The target was a GreA/GreB family elongation factor from Ramlibacter monticola, possibly a single domain of it: MRAPHSGERKLTELDSVRLRKLTAAGAFPQLADILDDAQLLPSHAIPPDVVTMYARFVIRDLKLQRRQILVVCYPADADPSTGSISVLSPAGMGLIGRTVGALAQWTGPGGEETVAQIEGILFQPEATGDYVT

The starting binder was a 119-residue nanobody: QVQLQESGGGLVQAGGSLRLSCAASGSLRSFWRVGWYRQAPGKLRELVAAIQERGTKTYADSVKGRFTISRDNAKNTVYLQMNSLKAEDTAVYYCNAESYRGNTITSYWGQGTQVTVSS

Predicted complex (target, then binder):
């Protein structure tokens, strides 16, 4: 059971197509549900306050009040030492498509629950005209 | 070292308005986010409003529709217009500015300005 309502997700059409490939043959049904429920927008129309793929953004863990800079990426690019987390991880699925101010929640691999607020976007590819990343 | 100077606090009756100002010693463009926090006695410090370099604004639910954040980059000043004030808004208001380098976030804080809303 998840904590309070997290709101509707927004994804670019490009990201949606690419992410759907990861759900092939029934893999990652949680991601498939996210894609089915998201509002899809062209890359040029995505609001600049959305966590898109490869956006660099700040979260605050509400229990610990600890802040960190993250990027949600494809699995091959994941590198925890740089804050690059796979979209297939619990955190990546919890964060992708959320807007600044929204809450995200996930359960970590040790069973630890995280509730985080998205505090802002440092870099979004779409806001700089990068529609192909 | 960044310095932040708040002004505009004071005593106001419920339903009234105040405008807080925060002057920064350096360029506001060097911060990814600037804003206002508040802390009432016995409570945790909470975000009231923030504005990002690119203009995205965030408000606490309790102030949405009543408070407006804005910035004047030429004057290196951030403003908080507070309308329809309630007793619950009584707190010390702190200006906050943030920068980052790599994965490290650095926060700068002002000394705070008292806002007191009387019935």
């Amino acid at each position: 059971m998840r904590a309070p309502h997290s709101g509707e997700r927004k994804l670019t059409e490009l990201d949606s197509v690419r992410l759907r490939k990861l759900t092939a043959a029934g893999a990652f049904p949680q991601l498939a549900d996210i894609l089915d429920d998201a509002q899809l927008l062209p890359s040029h129309a995505i609001p600049p306050d959305v966590v898109t793929m490869y956006a660099r953004f700040v979260i605050r863990d509400l229990k610990l009040q600890r802040r960190q800079i993250l990027v949600v990426c494809y699995p091959a690019d994941a590198d925890p030492s740089t804050g690059s987390i796979s979209v297939l991880s619990p955190a990546g699925m919890g964060l992708i498509g959320r807007t600044v101010g929204a809450l995200a929640q996930w359960t970590g691999p040790g069973g630890e629950e995280t509730v985080a607020q998205i505090e802002g976007i440092l870099f979004q590819p779409e806001a700089t005209g990068d529609y192909v990343t | 070292q960044v310095q932040l100077q708040e002004s505009g606090g004071g005593l106001v009756q419920a339903g009234g308005s105040l405008r807080l100002s925060c002057a920064a010693s350096g360029s506001l463009r060097s911060f990814w986010r600037v804003g206002w926090y508040r802390q009432a006695p016995g409570k945790l410090r909470e975000l009231v409003a923030a504005i990002q370099e690119r203009g995205t604004k965030t408000y606490a639910d309790s102030v949405k529709g009543r408070f407006t954040i804005s910035r004047d980059n030429a004057k290196n000043t951030v403003y908080l217009q507070m309308n329809s004030l309630k007793a619950e808004d009584t707190a010390v208001y702190y200006c906050n500015a943030e920068s980052y380098r790599g994965n490290t976030i650095t926060s700068y804080w002002g000394q705070g300005t008292q806002v007191t809303v009387s019935s």

The site lay mainly on the target's strands, where the nonpolar V58, I69 and L122 sat among the charged R56, R67 and E119. The binder's CDR1 and CDR2 met the stretch from E119 to L122, while CDR3 covered I69, reached both arginines and touched T82 in a loop. Numbering is sequential along each chain and follows no antibody scheme. All structures and binding effects here were computed, not measured. Each candidate was built on and compared with the reference, the best design up to that point.

The first candidate carried W32F and R33M in CDR1. The binder's W32 had rested against the target's V58, E119, G120 and L122, and its R33 had sat near the like-charged target R67. The pair was predicted to leave a much weaker binder. No reliable placement on the target emerged. Any relief of charge repulsion may have been outweighed by the loss of the broad tryptophan ring, but the two effects could not be separated.

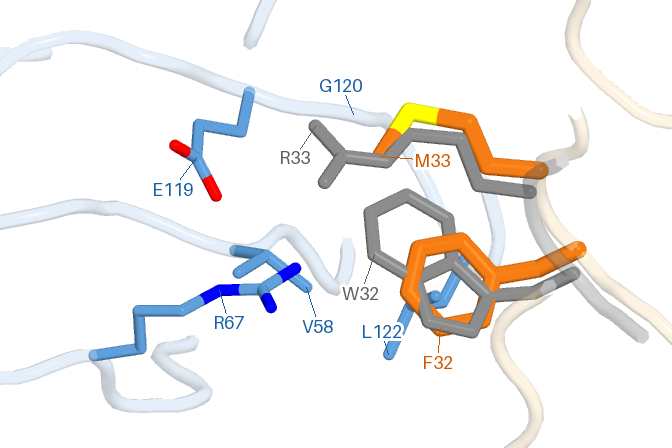
W32F and R33M beside target V58, R67, E119, G120 and L122, with old side chains in gray, new ones in orange and target residues in blue. Throughout, dashed lines are the polar contacts of just the one model drawn; the description keeps to bonds found in a majority of the models.

Y100M and N103H came next, both in CDR3. The binder's Y100 had lain against the target's I69 and L122, while N103 had hydrogen-bonded to target R56 and the backbone of T82. The predicted change in binding was a large decrease. The complex could not be modelled with confidence, so there were no new contacts to show whether the flexible methionine or the histidine ring was at fault.

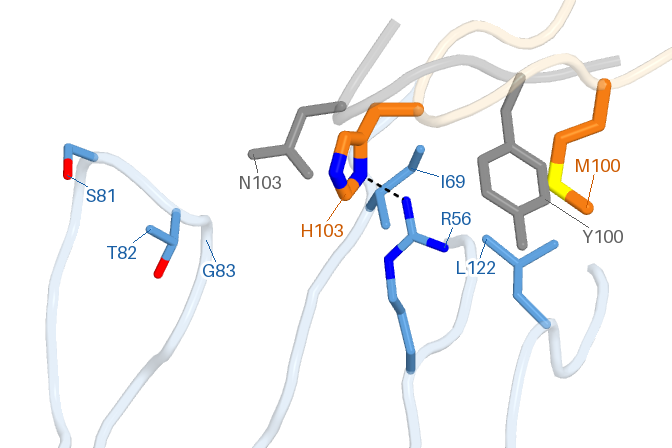
Y100M and N103H with target R56, I69, T82 and L122.

Another CDR3 candidate combined G102A and I105A. The binder's G102 had made a backbone hydrogen bond to target R56, and I105 had nestled against target V58, R67 and I69. The predictions suggested that this pair might render the binder far less potent than the reference. Its position on the target was unresolved. Trimming isoleucine to alanine plausibly left a gap over the strands, although restricting the glycine's backbone freedom could also have mattered.

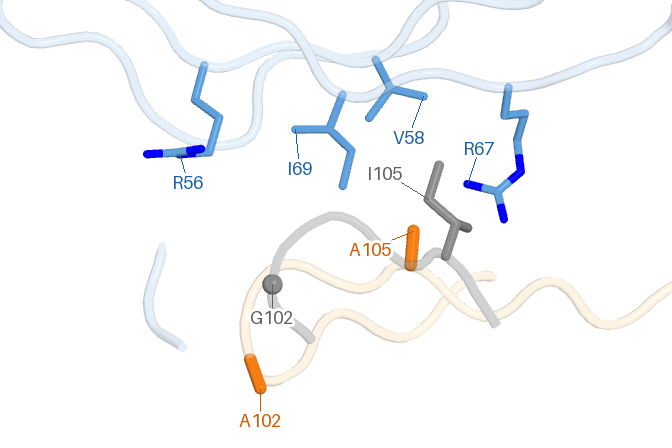
G102A and I105A with target R56, V58, R67 and I69.

Y100V was tested alone, replacing the tyrosine that covered the target's I69 and L122. Modelling suggested that the binder retained about the same affinity. Valine still reached both residues, which implied that nonpolar contact mattered more here than the tyrosine's ring or hydroxyl. The reference stayed as it was.

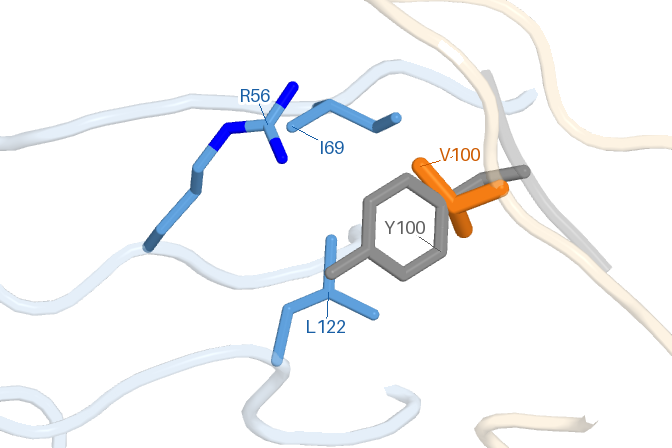
Y100V with target R56, I69 and L122.

The next candidate paired Y100W with N103L, changing the binder's cover over target I69 and L122 and the amide that bonded to target R56 and T82. With both included, the binder was expected to outbind the reference. W100 kept the tyrosine's partners and added target R56, while L103 settled against target I69 and T82. The hydrogen bonds from binder positions 102 and 103 disappeared, but in CDR2, Q52 gained one to the target's E119 backbone and R54 met target A127. Burying more nonpolar surface around I69 probably made up for the lost bonds, though neither substitution could be credited alone. Both were carried forward in the new reference.

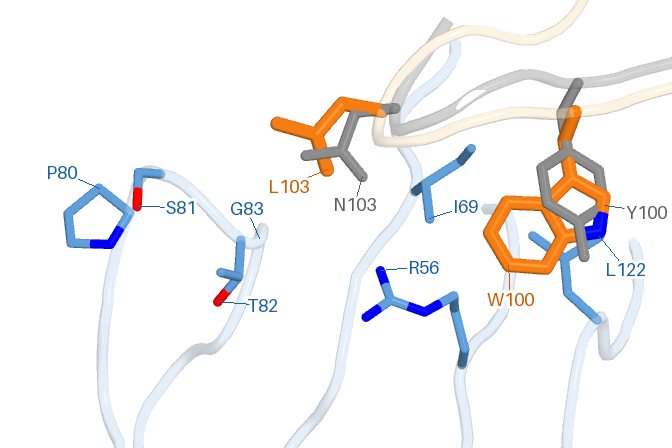
Y100W and N103L with target R56, I69, T82 and L122.

Q52I and W100I followed. The binder's Q52 had hydrogen-bonded to the target backbone at E119 and I121, and W100 had spanned target R56, I69 and L122. These substitutions left a much weaker binder in the prediction. No dependable bound arrangement was found. An isoleucine side chain cannot form glutamine's hydrogen bonds and offers less surface than tryptophan, so either change could have contributed.

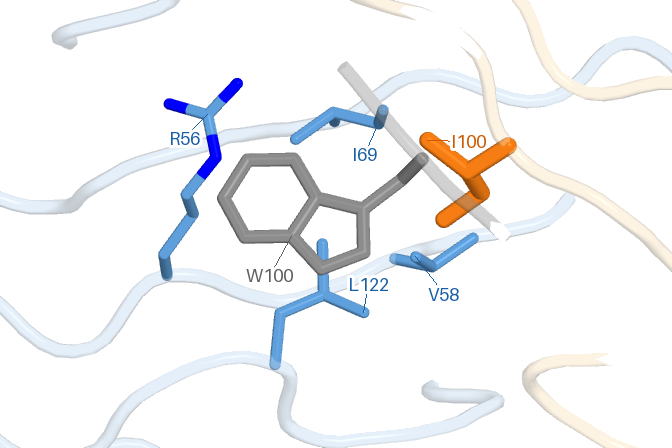
W100I with target R56, V58, I69 and L122.

W32V was then combined with E98D in CDR3. The binder's W32 had covered target V58, G120 and L122, and E98 had formed a salt bridge with target R67. The computed effect on binding was a steep drop. The model did not settle on a binding mode. Both substitutions shortened a side chain that touched the target, and this candidate could not apportion the loss between them.

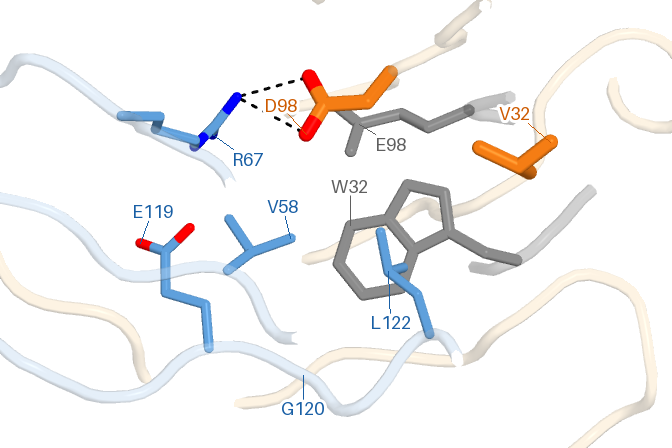
W32V and E98D with target V58, R67, G120 and L122.

In CDR2, E53N was paired with T58I. The binder's E53 had had no consistent partner, and T58 had only grazed target V100. Modelling indicated that the pair might make the binder more potent than the reference. N53 brushed the target's I121, L122, Y131 and V132, I58 made firmer contact with target V100, and the binder's R54 gained contact with target P48. Removing an unpaired negative charge near target D130 may have helped, as may the added nonpolar contact, but their shares were unknown. Both substitutions joined the reference.

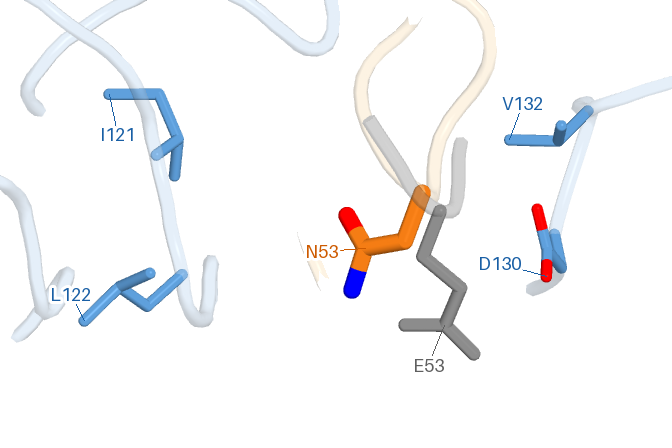
E53N with target I121, L122, D130 and V132.

N53S and G55R altered the same loop. The binder's N53 had lightly touched target I121, L122, Y131 and V132, and G55 had skimmed V132. According to the model, the binder lost much of its affinity. S53 formed a hydrogen bond to the target's I121 backbone, but R55 found no lasting partner. The binder's Q52 also lost its bond to target E119, and R54 lost its nonpolar contacts with target P48 and A127. These losses among the neighbours suggested that the loop had shifted, perhaps because it needed glycine's flexibility.

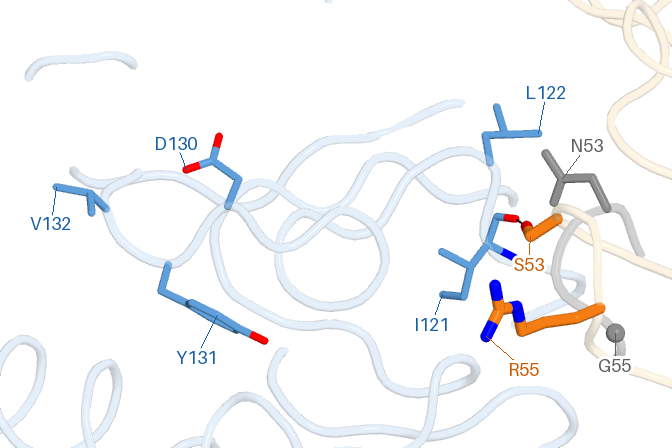
N53S and G55R with target I121, L122, D130, Y131 and V132.

The next candidate combined G55A, at the glycine beside target V132, with E98D, at the glutamate paired with target R67. So long as both were present, the binder was expected to fall far short of the reference. It could not be placed reliably on the target. E98D had now appeared with different partners and the same result, which cast suspicion on it without clearing G55A.

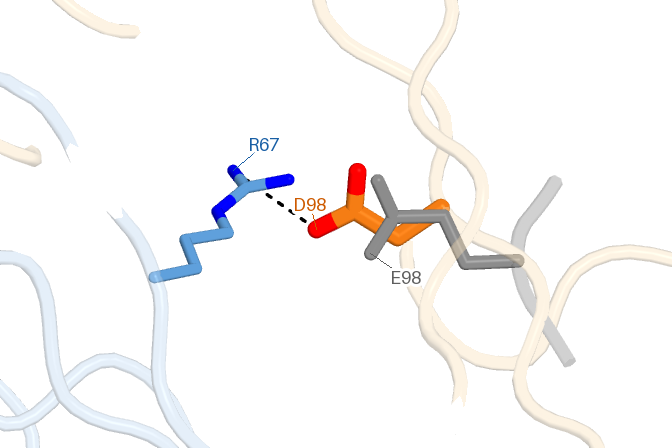
E98D with target R67.

G55T and E98F changed the same two binder positions, which had faced target V132 and R67 respectively. The resulting binder was predicted to be much weaker. It sat on the target differently, with F98 against the target's F123 and T128 and T55 making no sustained contact. Phenylalanine cannot form a salt bridge, so the new contacts probably reflected a binder that had lost its anchor at R67, although G55T may have contributed.

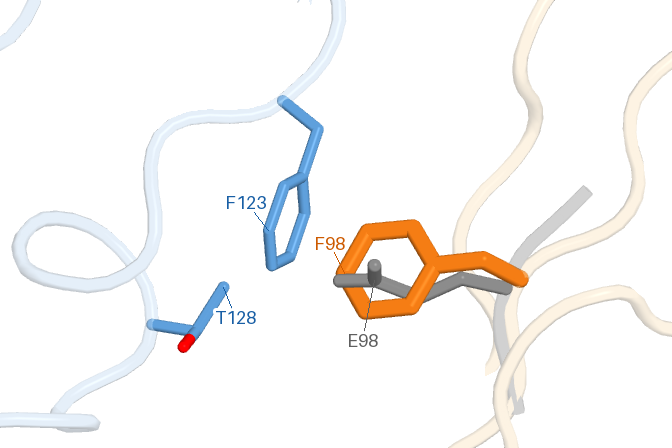
E98F with target F123 and T128, the old binder laid onto the new pose.

R33K and R54L replaced two binder arginines. R33 had sat near target R67, while R54 had lain against target P48 and A127 and hydrogen-bonded to the P48 backbone. The predicted change in binding was essentially none. K33 remained near R67 but gained a salt bridge to target E119, L54 contacted target P48 and I121, and the binder's I58 lost touch with target V100. Gains and losses may have cancelled, and neither substitution was kept.

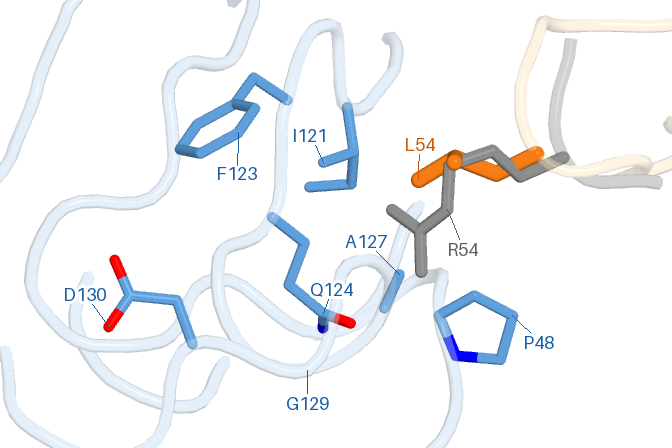
R54L with target P48, I121, F123, Q124 and A127.

E98D was then made on its own, shortening the binder's partner for target R67 by one methylene while keeping its charge. The calculation suggested that this might leave the binder far less potent than the reference. No credible complex was obtained. The likely reason was that the salt bridge needed glutamate's reach as well as its charge. E98D could thus have accounted for the earlier losses alongside W32V and G55A, leaving their own effects unknown.

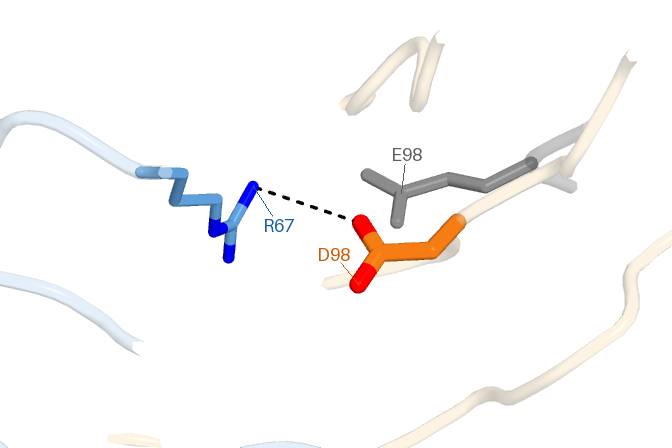
E98D alone, with target R67.

Q52V was tried with W100I, removing the binder's hydrogen bonds to the target backbone at E119 and I121 and its ring over target R56, I69 and L122. Modelling pointed to a large loss of affinity. V52 only brushed the target's V100, E119 and G120, and I100 kept I69 and L122 but missed R56. The binder's W32 and R33 gained contacts with target E119, and R33 moved away from R67, yet this did not compensate. Since valine had been tolerated at binder position 100 in the starting design, the missing glutamine was the likelier cause, though it was never isolated.

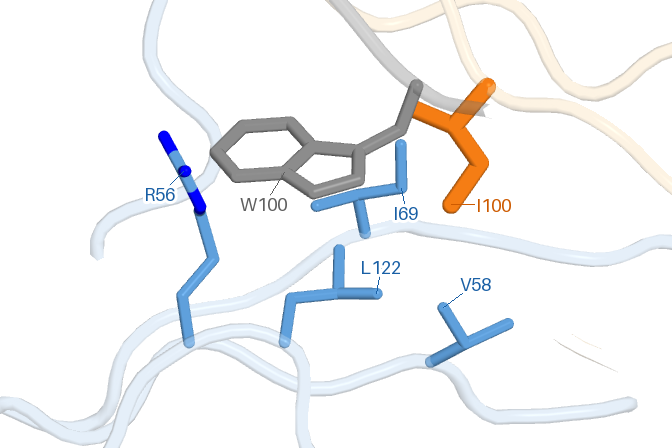
W100I with target R56, V58, I69 and L122.

T56N in CDR2 was paired with G102R in CDR3. The binder's T56 had made glancing contact with target P48 and D49, and G102 with target R56 and I69. With these included, the binder was expected to underperform the reference. N56 only grazed target D49, and R102 only grazed target I69. Adding a positive charge near the target's R56 may have been unfavourable, but such faint contacts did not establish a cause.

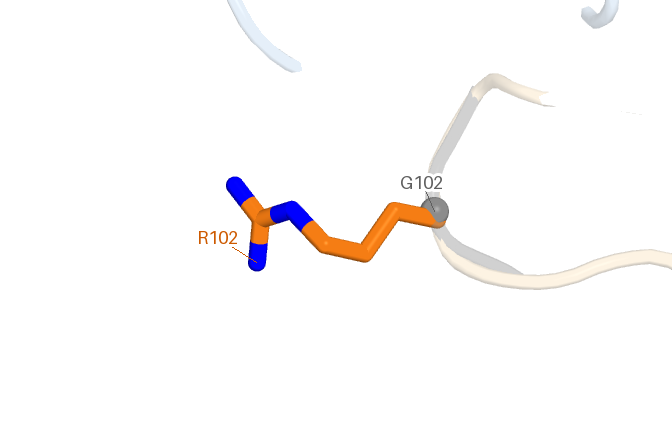
G102R, with no target residue close enough to be drawn.

R54Y was a single substitution of the CDR2 arginine that lay against target P48 and A127 and bonded to the P48 backbone. It was predicted to give a stronger binder. Y54 kept contact with P48 and A127, added target F123 and Q124, and hydrogen-bonded to the Q124 backbone. The ring probably filled this nook more fully than arginine or leucine had, while still supplying a polar group. The binder's I58 lost its contact with target V100, suggesting that this contact was dispensable. R54Y became part of the reference.

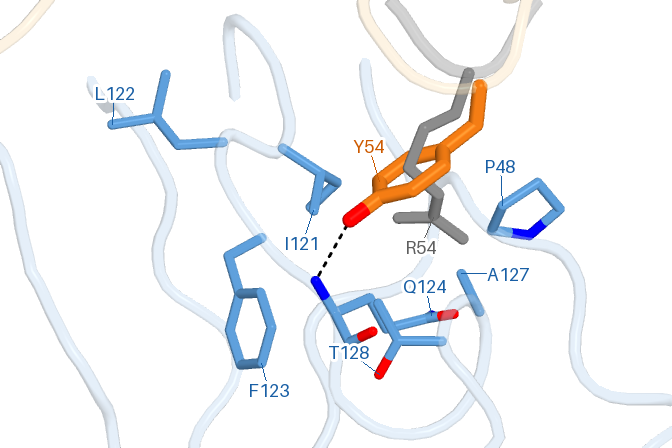
R54Y with target P48, F123, Q124 and A127.

E98Y put tyrosine in place of the binder glutamate that paired with target R67. The computed change in binding was a large decrease. The model offered no trustworthy placement of the binder. Together with aspartate and phenylalanine at this position, the result suggested that R67 needed a partner of both the right charge and the right length.

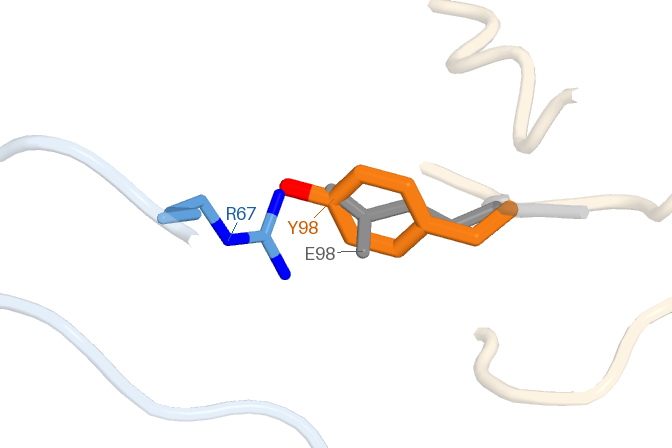
E98Y with target R67, the variant laid onto the earlier design's pose.

T56I replaced the binder threonine that lightly touched target D49. The prediction indicated that it might leave the binder about as potent as the reference. I56 lay more closely against D49, but a nonpolar side chain probably had little to gain beside a charged loop residue. It was not kept.

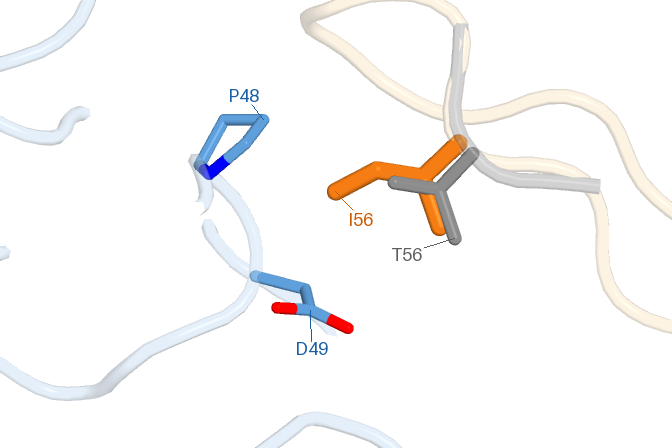
T56I with target P48 and D49.

The best design carried E53N, R54Y, T58I, Y100W and N103L. It was predicted to bind far better than the starting nanobody, through a confidently modelled interface, and had this sequence: QVQLQESGGGLVQAGGSLRLSCAASGSLRSFWRVGWYRQAPGKLRELVAAIQNYGTKIYADSVKGRFTISRDNAKNTVYLQMNSLKAEDTAVYYCNAESWRGLTITSYWGQGTQVTVSS

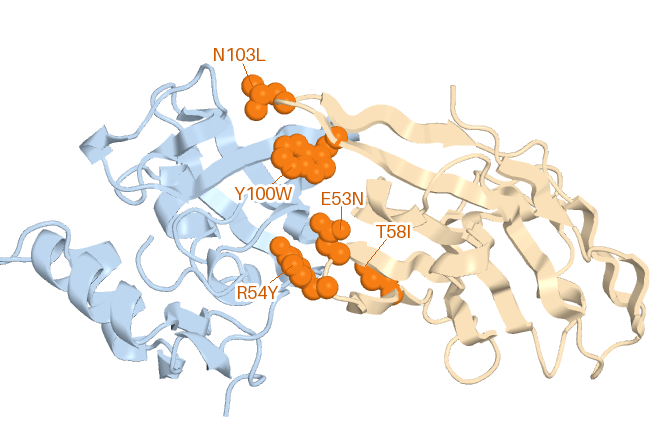
The whole final complex, with the target in pale blue, the binder in pale orange and the side chains that differ from the start as orange spheres.

The predictions favoured a binder that covered the target's V58, I69 and L122 with nonpolar side chains and held its position through specific polar contacts. The binder's W32, W100, L103 and I105 supplied the cover, although the evidence for them came from paired substitutions. The best-isolated preferences were glutamate at binder position 98, for the salt bridge to target R67, and tyrosine at 54, among target P48, F123, Q124 and A127. Neutral amides at binder positions 52 and 53 suited the target's backbone, bonding in the final model to E119 and L122 respectively.

The predictions argued most clearly against shortening E98 or making it aromatic. Less directly, they argued against making Q52 nonpolar, shrinking W32 or I105, or replacing the binder's glycines at 55 and 102, since each of those changes came with a second substitution. Extra nonpolar contact at binder position 56 brought no predicted benefit.